A nanobody against an antibiotic biosynthesis monooxygenase

Target, from an Alphaproteobacteria bacterium: MSCVHTAHLVLKPECIERFKARIRKHAEMCLHVEDGCLDFRTFQDREDPTRFMMFEVYADKDADTVHRNTPHFKQLRGEIDEWVTEREWWFWEEFSET

Starting nanobody (VHH): QVQLVESGGGPVEAGGSLRLSCAASGRIDDSYLMAWFRQAPGKEREFLSVLFLKSGYTSIADSVKGRFTMSRDPAKITVYLQMNGLKPEDTAVYYCAAFDVENVGDYSDESNADDWGQGTQVTVSS

In silico complex, binder last:
């Protein structure tokens, strides 16, 4: 059963371009290094350029746990934590008739 | 350990093309990224491109996108940098690097590389 997360971040205005460059590389690491990362997409709010959302799909809860313990995840967090002013995680269950 | 040997550098006229090769040997497998950097005289090493050995995915720095492409020989661990439309400002020593994915998050940061080749000189005349 896949695990779907959205991460919602607000960045300091002066960190926006640095964040965009850094998160693109992180998405590549997730998608091309982790067997269990099925999707990783990044979005910027249309009206407020400081607001970002990452849409992430992992194969199951084990894959999600592996992701959070990867060296590249820990390095990203260490770099971006001082750029971020607000952070919220949402967890989703896919809705299906079948 | 991973050993890297670059080749294919040399003099070239502006507008010309070169293909660089980097042959990897030793303990290297799909848990590695391979990348090209360059260092012009008096400058810091500049990231150019990366190739993920596991997936074959490549990414190219914006400064050379459209002129440089990276590829690999699927039969062996050799990566290439095809350089077209060369300009005098492309004059530099070109380096191949290898990153163990266990040690890297930002592959454009040269300090994260585990292994380097000795470099090959590219000189573009005007």
């Amino acid at each position: 059963m896949s695990c779907v997360h959205t991460a919602h971040l607000v960045l300091k205005p002066e960190c926006i371009e640095r964040f965009k460059a850094r998160i693109r590389k992180h998405a590549e690491m997730c998608l091309h290094v982790e067997d269990g990362c099925l999707d990783f997409r990044t979005f910027q709010d249309r009206e407020d350029p400081t607001r970002f959302m990452m849409f992430e799909v992992y194969a199951d809860k084990d894959a999600d746990t592996v992701h959070r313990n990867t060296p590249h995840f820990k390095q990203l967090r260490g770099e971006i934590d001082e750029w971020v002013t607000e952070r919220e995680w949402w967890f989703w269950e896919e809705f299906s008739e079948t | 350990q991973v050993q890297l040997v670059e080749s294919g550098g040399g003099p070239v006229e502006a507008g010309g093309s070169l293909r660089l090769s980097c042959a990897a040997s030793g303990r290297i497998d799909d848990s590695y990224l391979m990348a090209w950097f360059r260092q012009a005289p008096g400058k810091e090493r500049e990231f150019l491109s990366v190739l993920f050995l596991k997936s074959g995915y490549t990414s190219i720095a914006d400064s050379v996108k459209g002129r440089f492409t990276m590829s690999r020989d699927p039969a062996k661990i050799t990566v290439y940098l095809q350089m077209n439309g060369l300009k005098p400002e492309d004059t530099a020593v070109y380096y191949c690097a290898a990153f163990d994915v266990e040690n890297v998050g930002d592959y454009s940061d040269e300090s994260n590389a585990d292994d380097w080749g000795q470099g090959t000189q590219v000189t573009v005349s005007s």

The site lay mainly along the target helix bearing R22, K25, E28, M29, H32 and V33, with D35 in the following loop and Q75 and E79 on another helical stretch. Numbering runs sequentially along each chain, without an antibody scheme. All structures and binding changes described here were predicted by computation, and none was observed in an experiment.

In the starting binder's CDR2, F52 lay against target E28, M29, H32 and V33, flanked by S55 and Y57, while K54 formed a salt bridge with target D35. In CDR3, V101 met target V33, the backbones of N103 and G105 hydrogen-bonded to target Q75, and D106, Y107 and S108 gathered around target K25. This design was the first baseline, meaning the best design so far, from which each mutant was made and against which it was judged.

F52L/Y57W, in CDR2, was predicted to be strongly damaging. Leucine kept target H32 but gave up the phenylalanine's contacts with E28, M29 and V33. Tryptophan still lay against target E28 and H32, but hydrogen-bonded to H32 instead of E28. Binder S55 lost its hold on target H32, while Y107 gained contact with target M29. Reduced coverage of the helix and rearranged hydrogen bonds were both plausible causes, and their shares could not be separated.

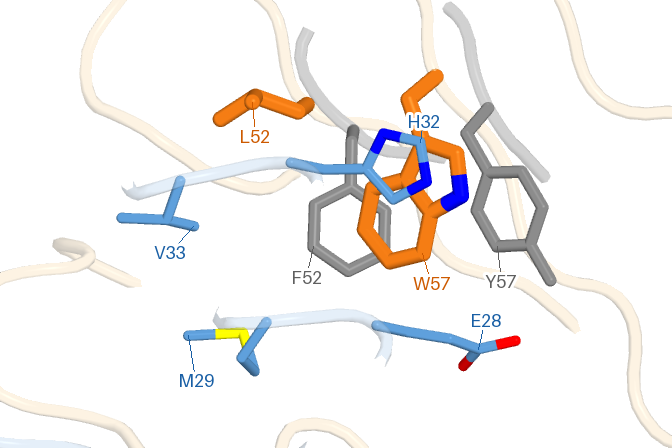
F52L/Y57W, with old side chains in gray, new ones in orange, and target E28, M29, H32 and V33 in blue. Throughout, dashed lines are the polar contacts of just the one model drawn; the description keeps to bonds found in a majority of the models.

S59N, also in CDR2, came out as severely damaging in the prediction. The serine had only grazed target E28, yet with asparagine the binder could not be placed reliably. A longer side chain may have fitted poorly beside the glutamate, but so faint a contact did not explain the size of the loss.

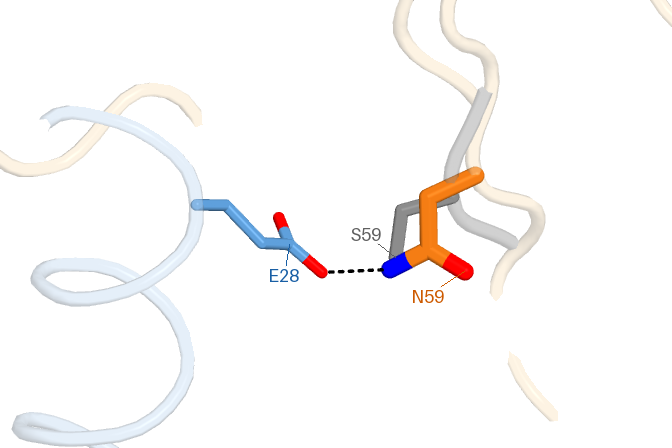
S59N beside target E28.

The CDR3 change D106A was predicted to be very damaging. The aspartate had rested against target R22 and K25 and formed a salt bridge with K25, although it also sat near the like charge of target E79. The mutant had no dependable binding geometry. This suggested that pairing with the basic patch was worth more than any relief from repulsion.

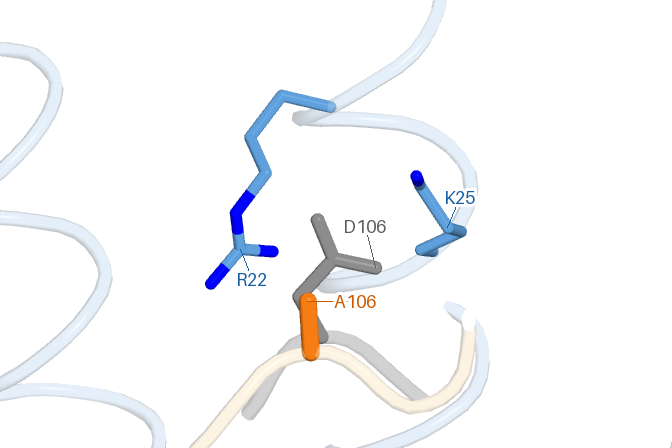
D106A laid onto the baseline pose, with target R22 and K25.

L33F/Y107F, spanning CDR1 and CDR3, was computed to be highly damaging. Binder L33 had just brushed target M29, while Y107 had lain against target K25 and hydrogen-bonded to E28. The mutant's placement was uncertain. Phenylalanine lacks the tyrosine hydroxyl and is bulkier than leucine, so a lost bond at 107, crowding at 33, or both could have been responsible.

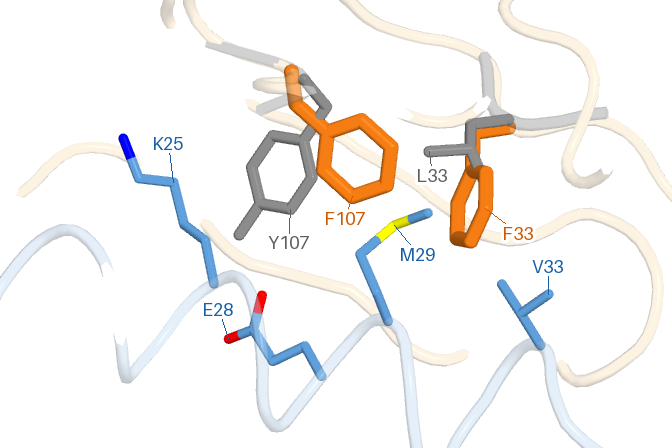
L33F/Y107F laid onto the baseline pose, with target K25, E28, M29 and V33.

For F52A, the prediction was a strongly damaging effect. Alanine removed the ring that had spanned target E28, M29, H32 and V33, and no trustworthy complex emerged. As a lone change, it supported the inference that this CDR2 position needed a broad side chain to cover neighboring turns of the helix.

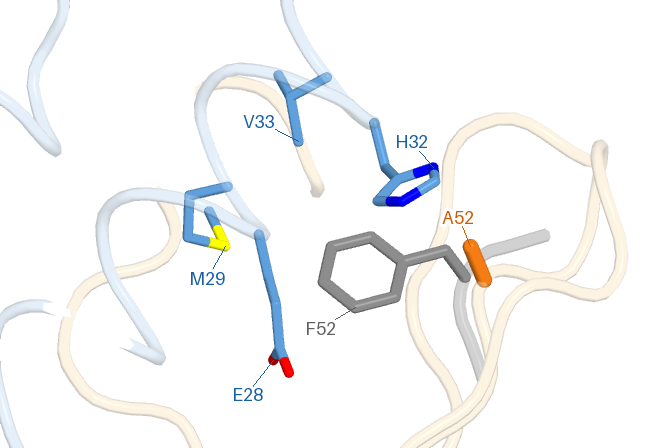
F52A laid onto the baseline pose, with target E28, M29, H32 and V33.

Y107G was predicted to be severely damaging. Glycine offered neither a ring to lie along target K25 nor a hydroxyl for E28, and the binder's position was left unresolved. Added flexibility in CDR3 may have compounded the loss of the side chain.

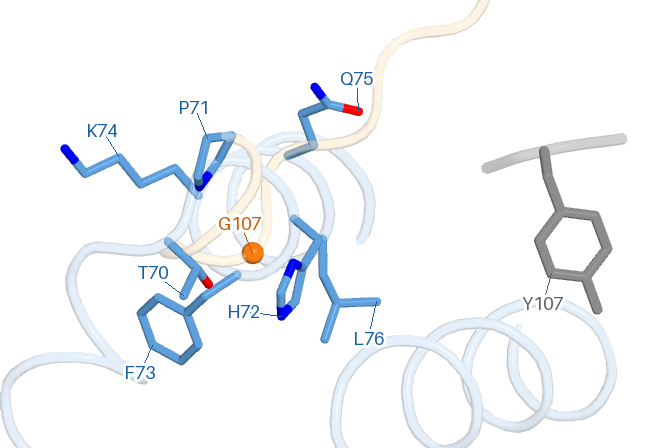
Y107G laid onto the baseline pose, with target residues T70 through L76.

The mutant L33F/Y107I was modelled as very damaging. Isoleucine kept hydrophobic bulk where tyrosine had met target K25, but could not supply its hydrogen bond to E28. With no reliable complex to inspect, and phenylalanine again replacing the leucine near target M29, neither change could be blamed alone.

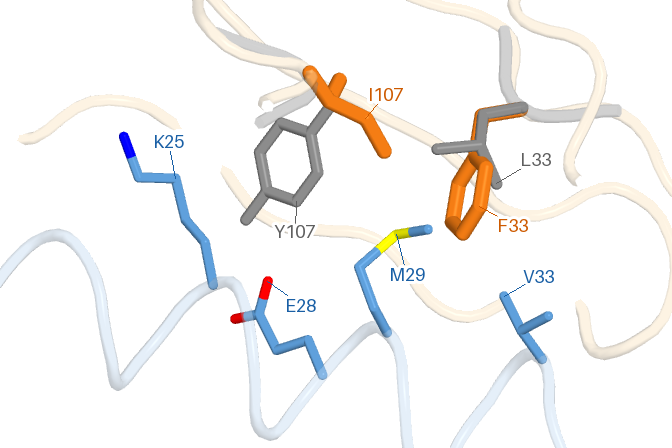
L33F/Y107I laid onto the baseline pose, with target K25, E28, M29 and V33.

L33I, in CDR1, was predicted to be advantageous and became the baseline. Where leucine had scarcely reached target M29, isoleucine settled against it. Binder K54 also gained contact with target V33, and the G105 backbone gained a hydrogen bond to target R22. Moving the branch point closer to the backbone probably fitted the methionine's nonpolar side chain more snugly in this background, without adding volume.

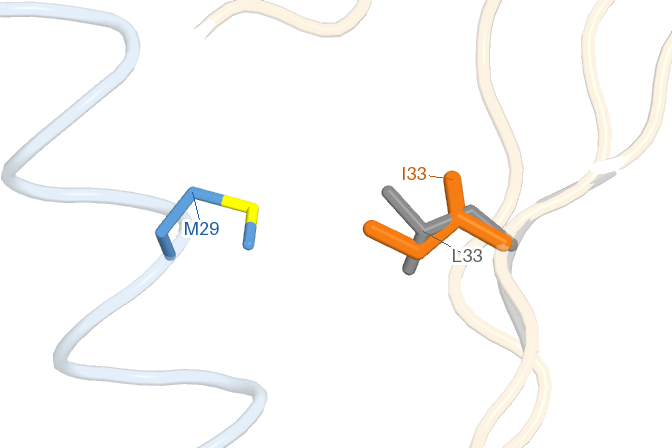
L33I beside target M29.

V101L, made in CDR3 of the L33I baseline, was predicted to be strongly damaging. Leucine touched target V33 as valine had, but binder K54 lost its contact with that residue. The longer side chain may have disturbed the fit around the end of the helix, though the visible difference was small for so large an effect.

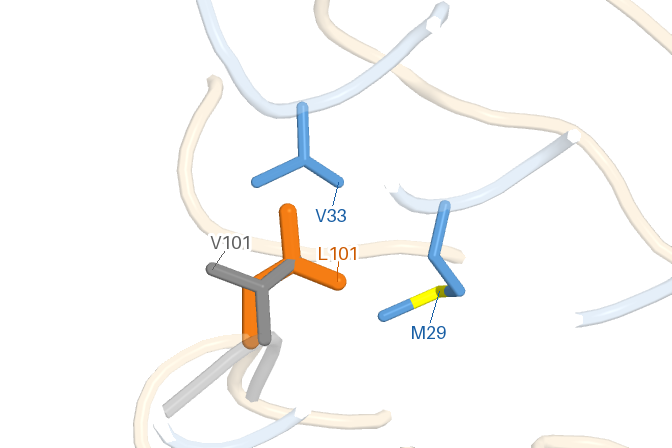
V101L with target M29 and V33.

The computed effect of Y107V was highly damaging. The binder adopted a different pose, in which valine lay against target N69 and made a backbone hydrogen bond to it, in place of the tyrosine's contacts with K25 and E28. This suggested that the tyrosine helped to set the binder's orientation, a job for which a short nonpolar side chain was poorly suited.

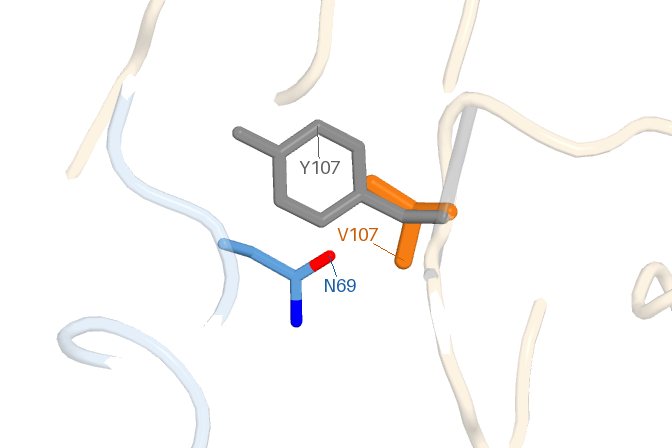
Y107V with target N69, the baseline binder laid onto the mutant's pose.

S55T, in CDR2, was predicted to be advantageous and joined L33I in the baseline. Threonine preserved both the serine's hydrogen bond to target H32 and its close contact with that residue, while the bond from the binder's G105 backbone to target R22 disappeared. The contacts did not account for the gain. The extra methyl group may have steadied the hydroxyl against the histidine.

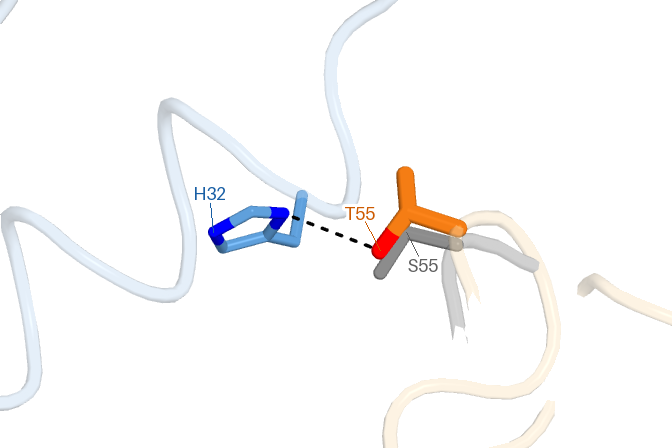
S55T beside target H32.

D106N was expected from the model to be severely damaging. Asparagine stayed against target R22 and made a backbone hydrogen bond to Q75, but lost both the contact and the salt bridge with K25. Binder S108 lost its hydrogen bond to that lysine too. Because asparagine is close to aspartate in size but neutral, the result pointed to the negative charge as what held target K25 against CDR3.

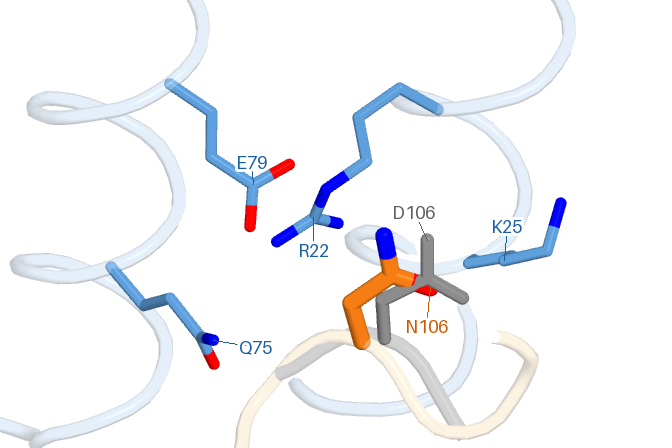
D106N with target R22, K25, Q75 and E79.

I33L/F99L was predicted to be advantageous, and both changes were carried forward alongside S55T. Restoring leucine at binder position 33 reduced the contact with target M29 to a graze again. Position 99, in CDR3, had no persistent target contact with either side chain, but binder Y107 now lay against target E28 as well as bonding to it. One reading was that L99 let CDR3 settle differently. F99L was never tested alone, however, so the gain belonged to the pair, and close packing at 33 was evidently dispensable here.

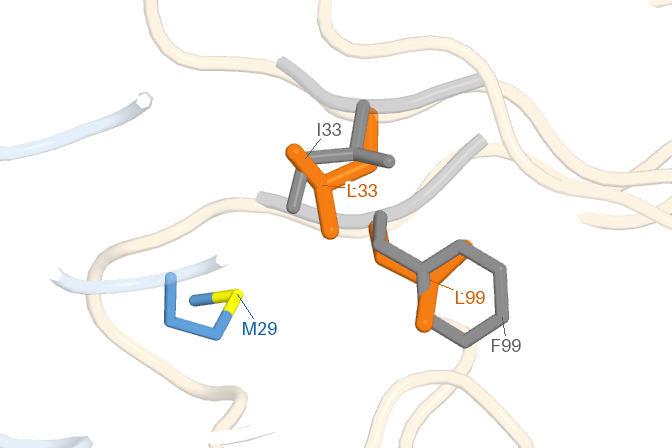
I33L/F99L with target M29.

The CDR3 pair Y107P/N112D was predicted to be very damaging. Proline touched target M29 instead of K25 and E28, and the hydrogen bond to E28 was gone. Binder D106 lost its contact and salt bridge with target K25, while V104 gained contact with target M29. Binder position 112 went from no lasting contact to brushing target Q75. Proline may have bent the loop away from the lysine, although the new charge at 112 could also have contributed.

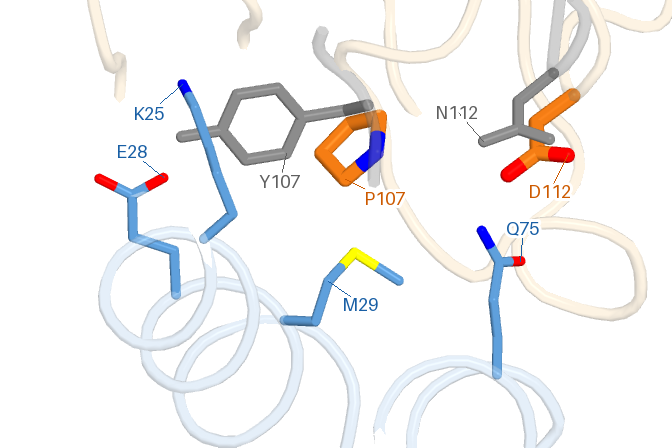
Y107P/N112D with target K25, E28, M29 and Q75.

T55Q was computed to be damaging. Glutamine, like threonine, lay against target H32 and hydrogen-bonded to it. Neighboring binder K54 exchanged its packing against target V33 for a hydrogen bond to that residue's backbone. A long, flexible amide probably paid more to hold the same histidine than a short hydroxyl-bearing side chain did.

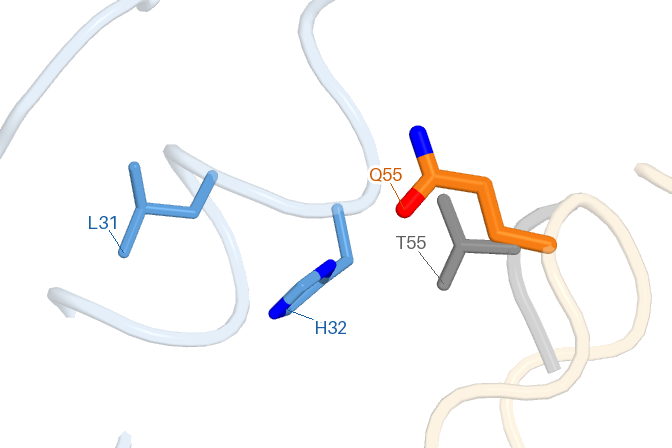
T55Q with target L31 and H32.

For F52H/D106Y, the predicted effect was strongly damaging. Histidine put a smaller, more polar ring where phenylalanine had covered target E28, M29, H32 and V33, and tyrosine replaced the charged partner of target K25 with neutral bulk. The model found no convincing placement. Both positions had been sensitive to single changes, so either could have caused the loss.

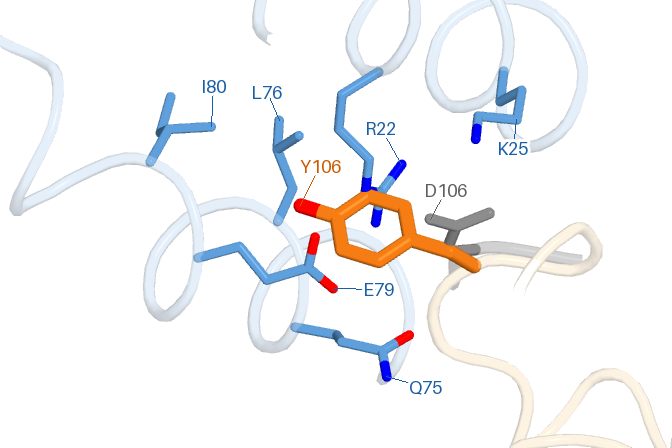
D106Y laid onto the baseline pose, with target R22, K25, Q75, L76, E79 and I80.

The best design overall was S55T/F99L, with binder position 33 back at its original leucine. Relative to the start, this combination was predicted to be strongly advantageous.

Final sequence: QVQLVESGGGPVEAGGSLRLSCAASGRIDDSYLMAWFRQAPGKEREFLSVLFLKTGYTSIADSVKGRFTMSRDPAKITVYLQMNGLKPEDTAVYYCAALDVENVGDYSDESNADDWGQGTQVTVSS

Its interface was modelled with confidence and kept the main starting contacts. In addition, binder K54 lay against target V33, Y107 rested on target E28, and S59 hydrogen-bonded to that same glutamate. The backbone bond from binder N103 to target Q75 was no longer present.

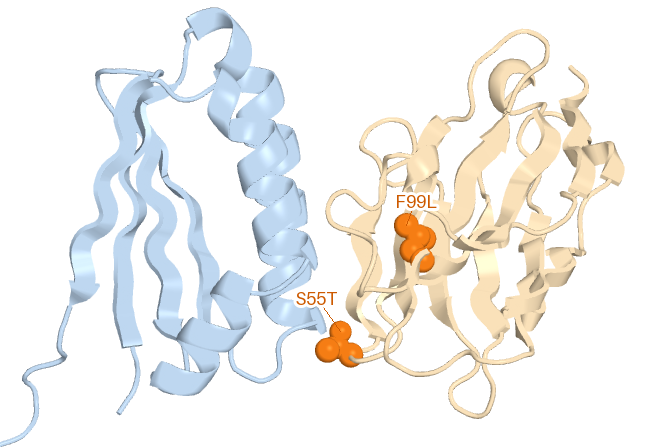
The final complex, with the target in pale blue, the binder in pale orange and the side chains changed by S55T/F99L as orange spheres.

Taken together, the predictions favored a binder that gripped the target helix with both CDR2 and CDR3. In CDR2 they favored phenylalanine at 52 across target E28, M29, H32 and V33, and a short hydroxyl-bearing residue at 55, preferably threonine, against target H32. Target E28 was met by serine at binder position 59 and tyrosine at 57, though the latter was changed only in a pair. In CDR3 they favored a negative charge at 106 for target K25, tyrosine at 107 to span target K25 and E28, and a compact valine at 101 beside target V33. Leucines at binder positions 33 and 99 worked well together with little direct contact, while K54, G105 and S108 supplied polar contacts but were never varied. The predictions disfavored shrinking the aromatic residues at 52 and 107, neutralizing 106, and lengthening the side chains at 55, 59 or 101, even where the longer residue still reached the same partner.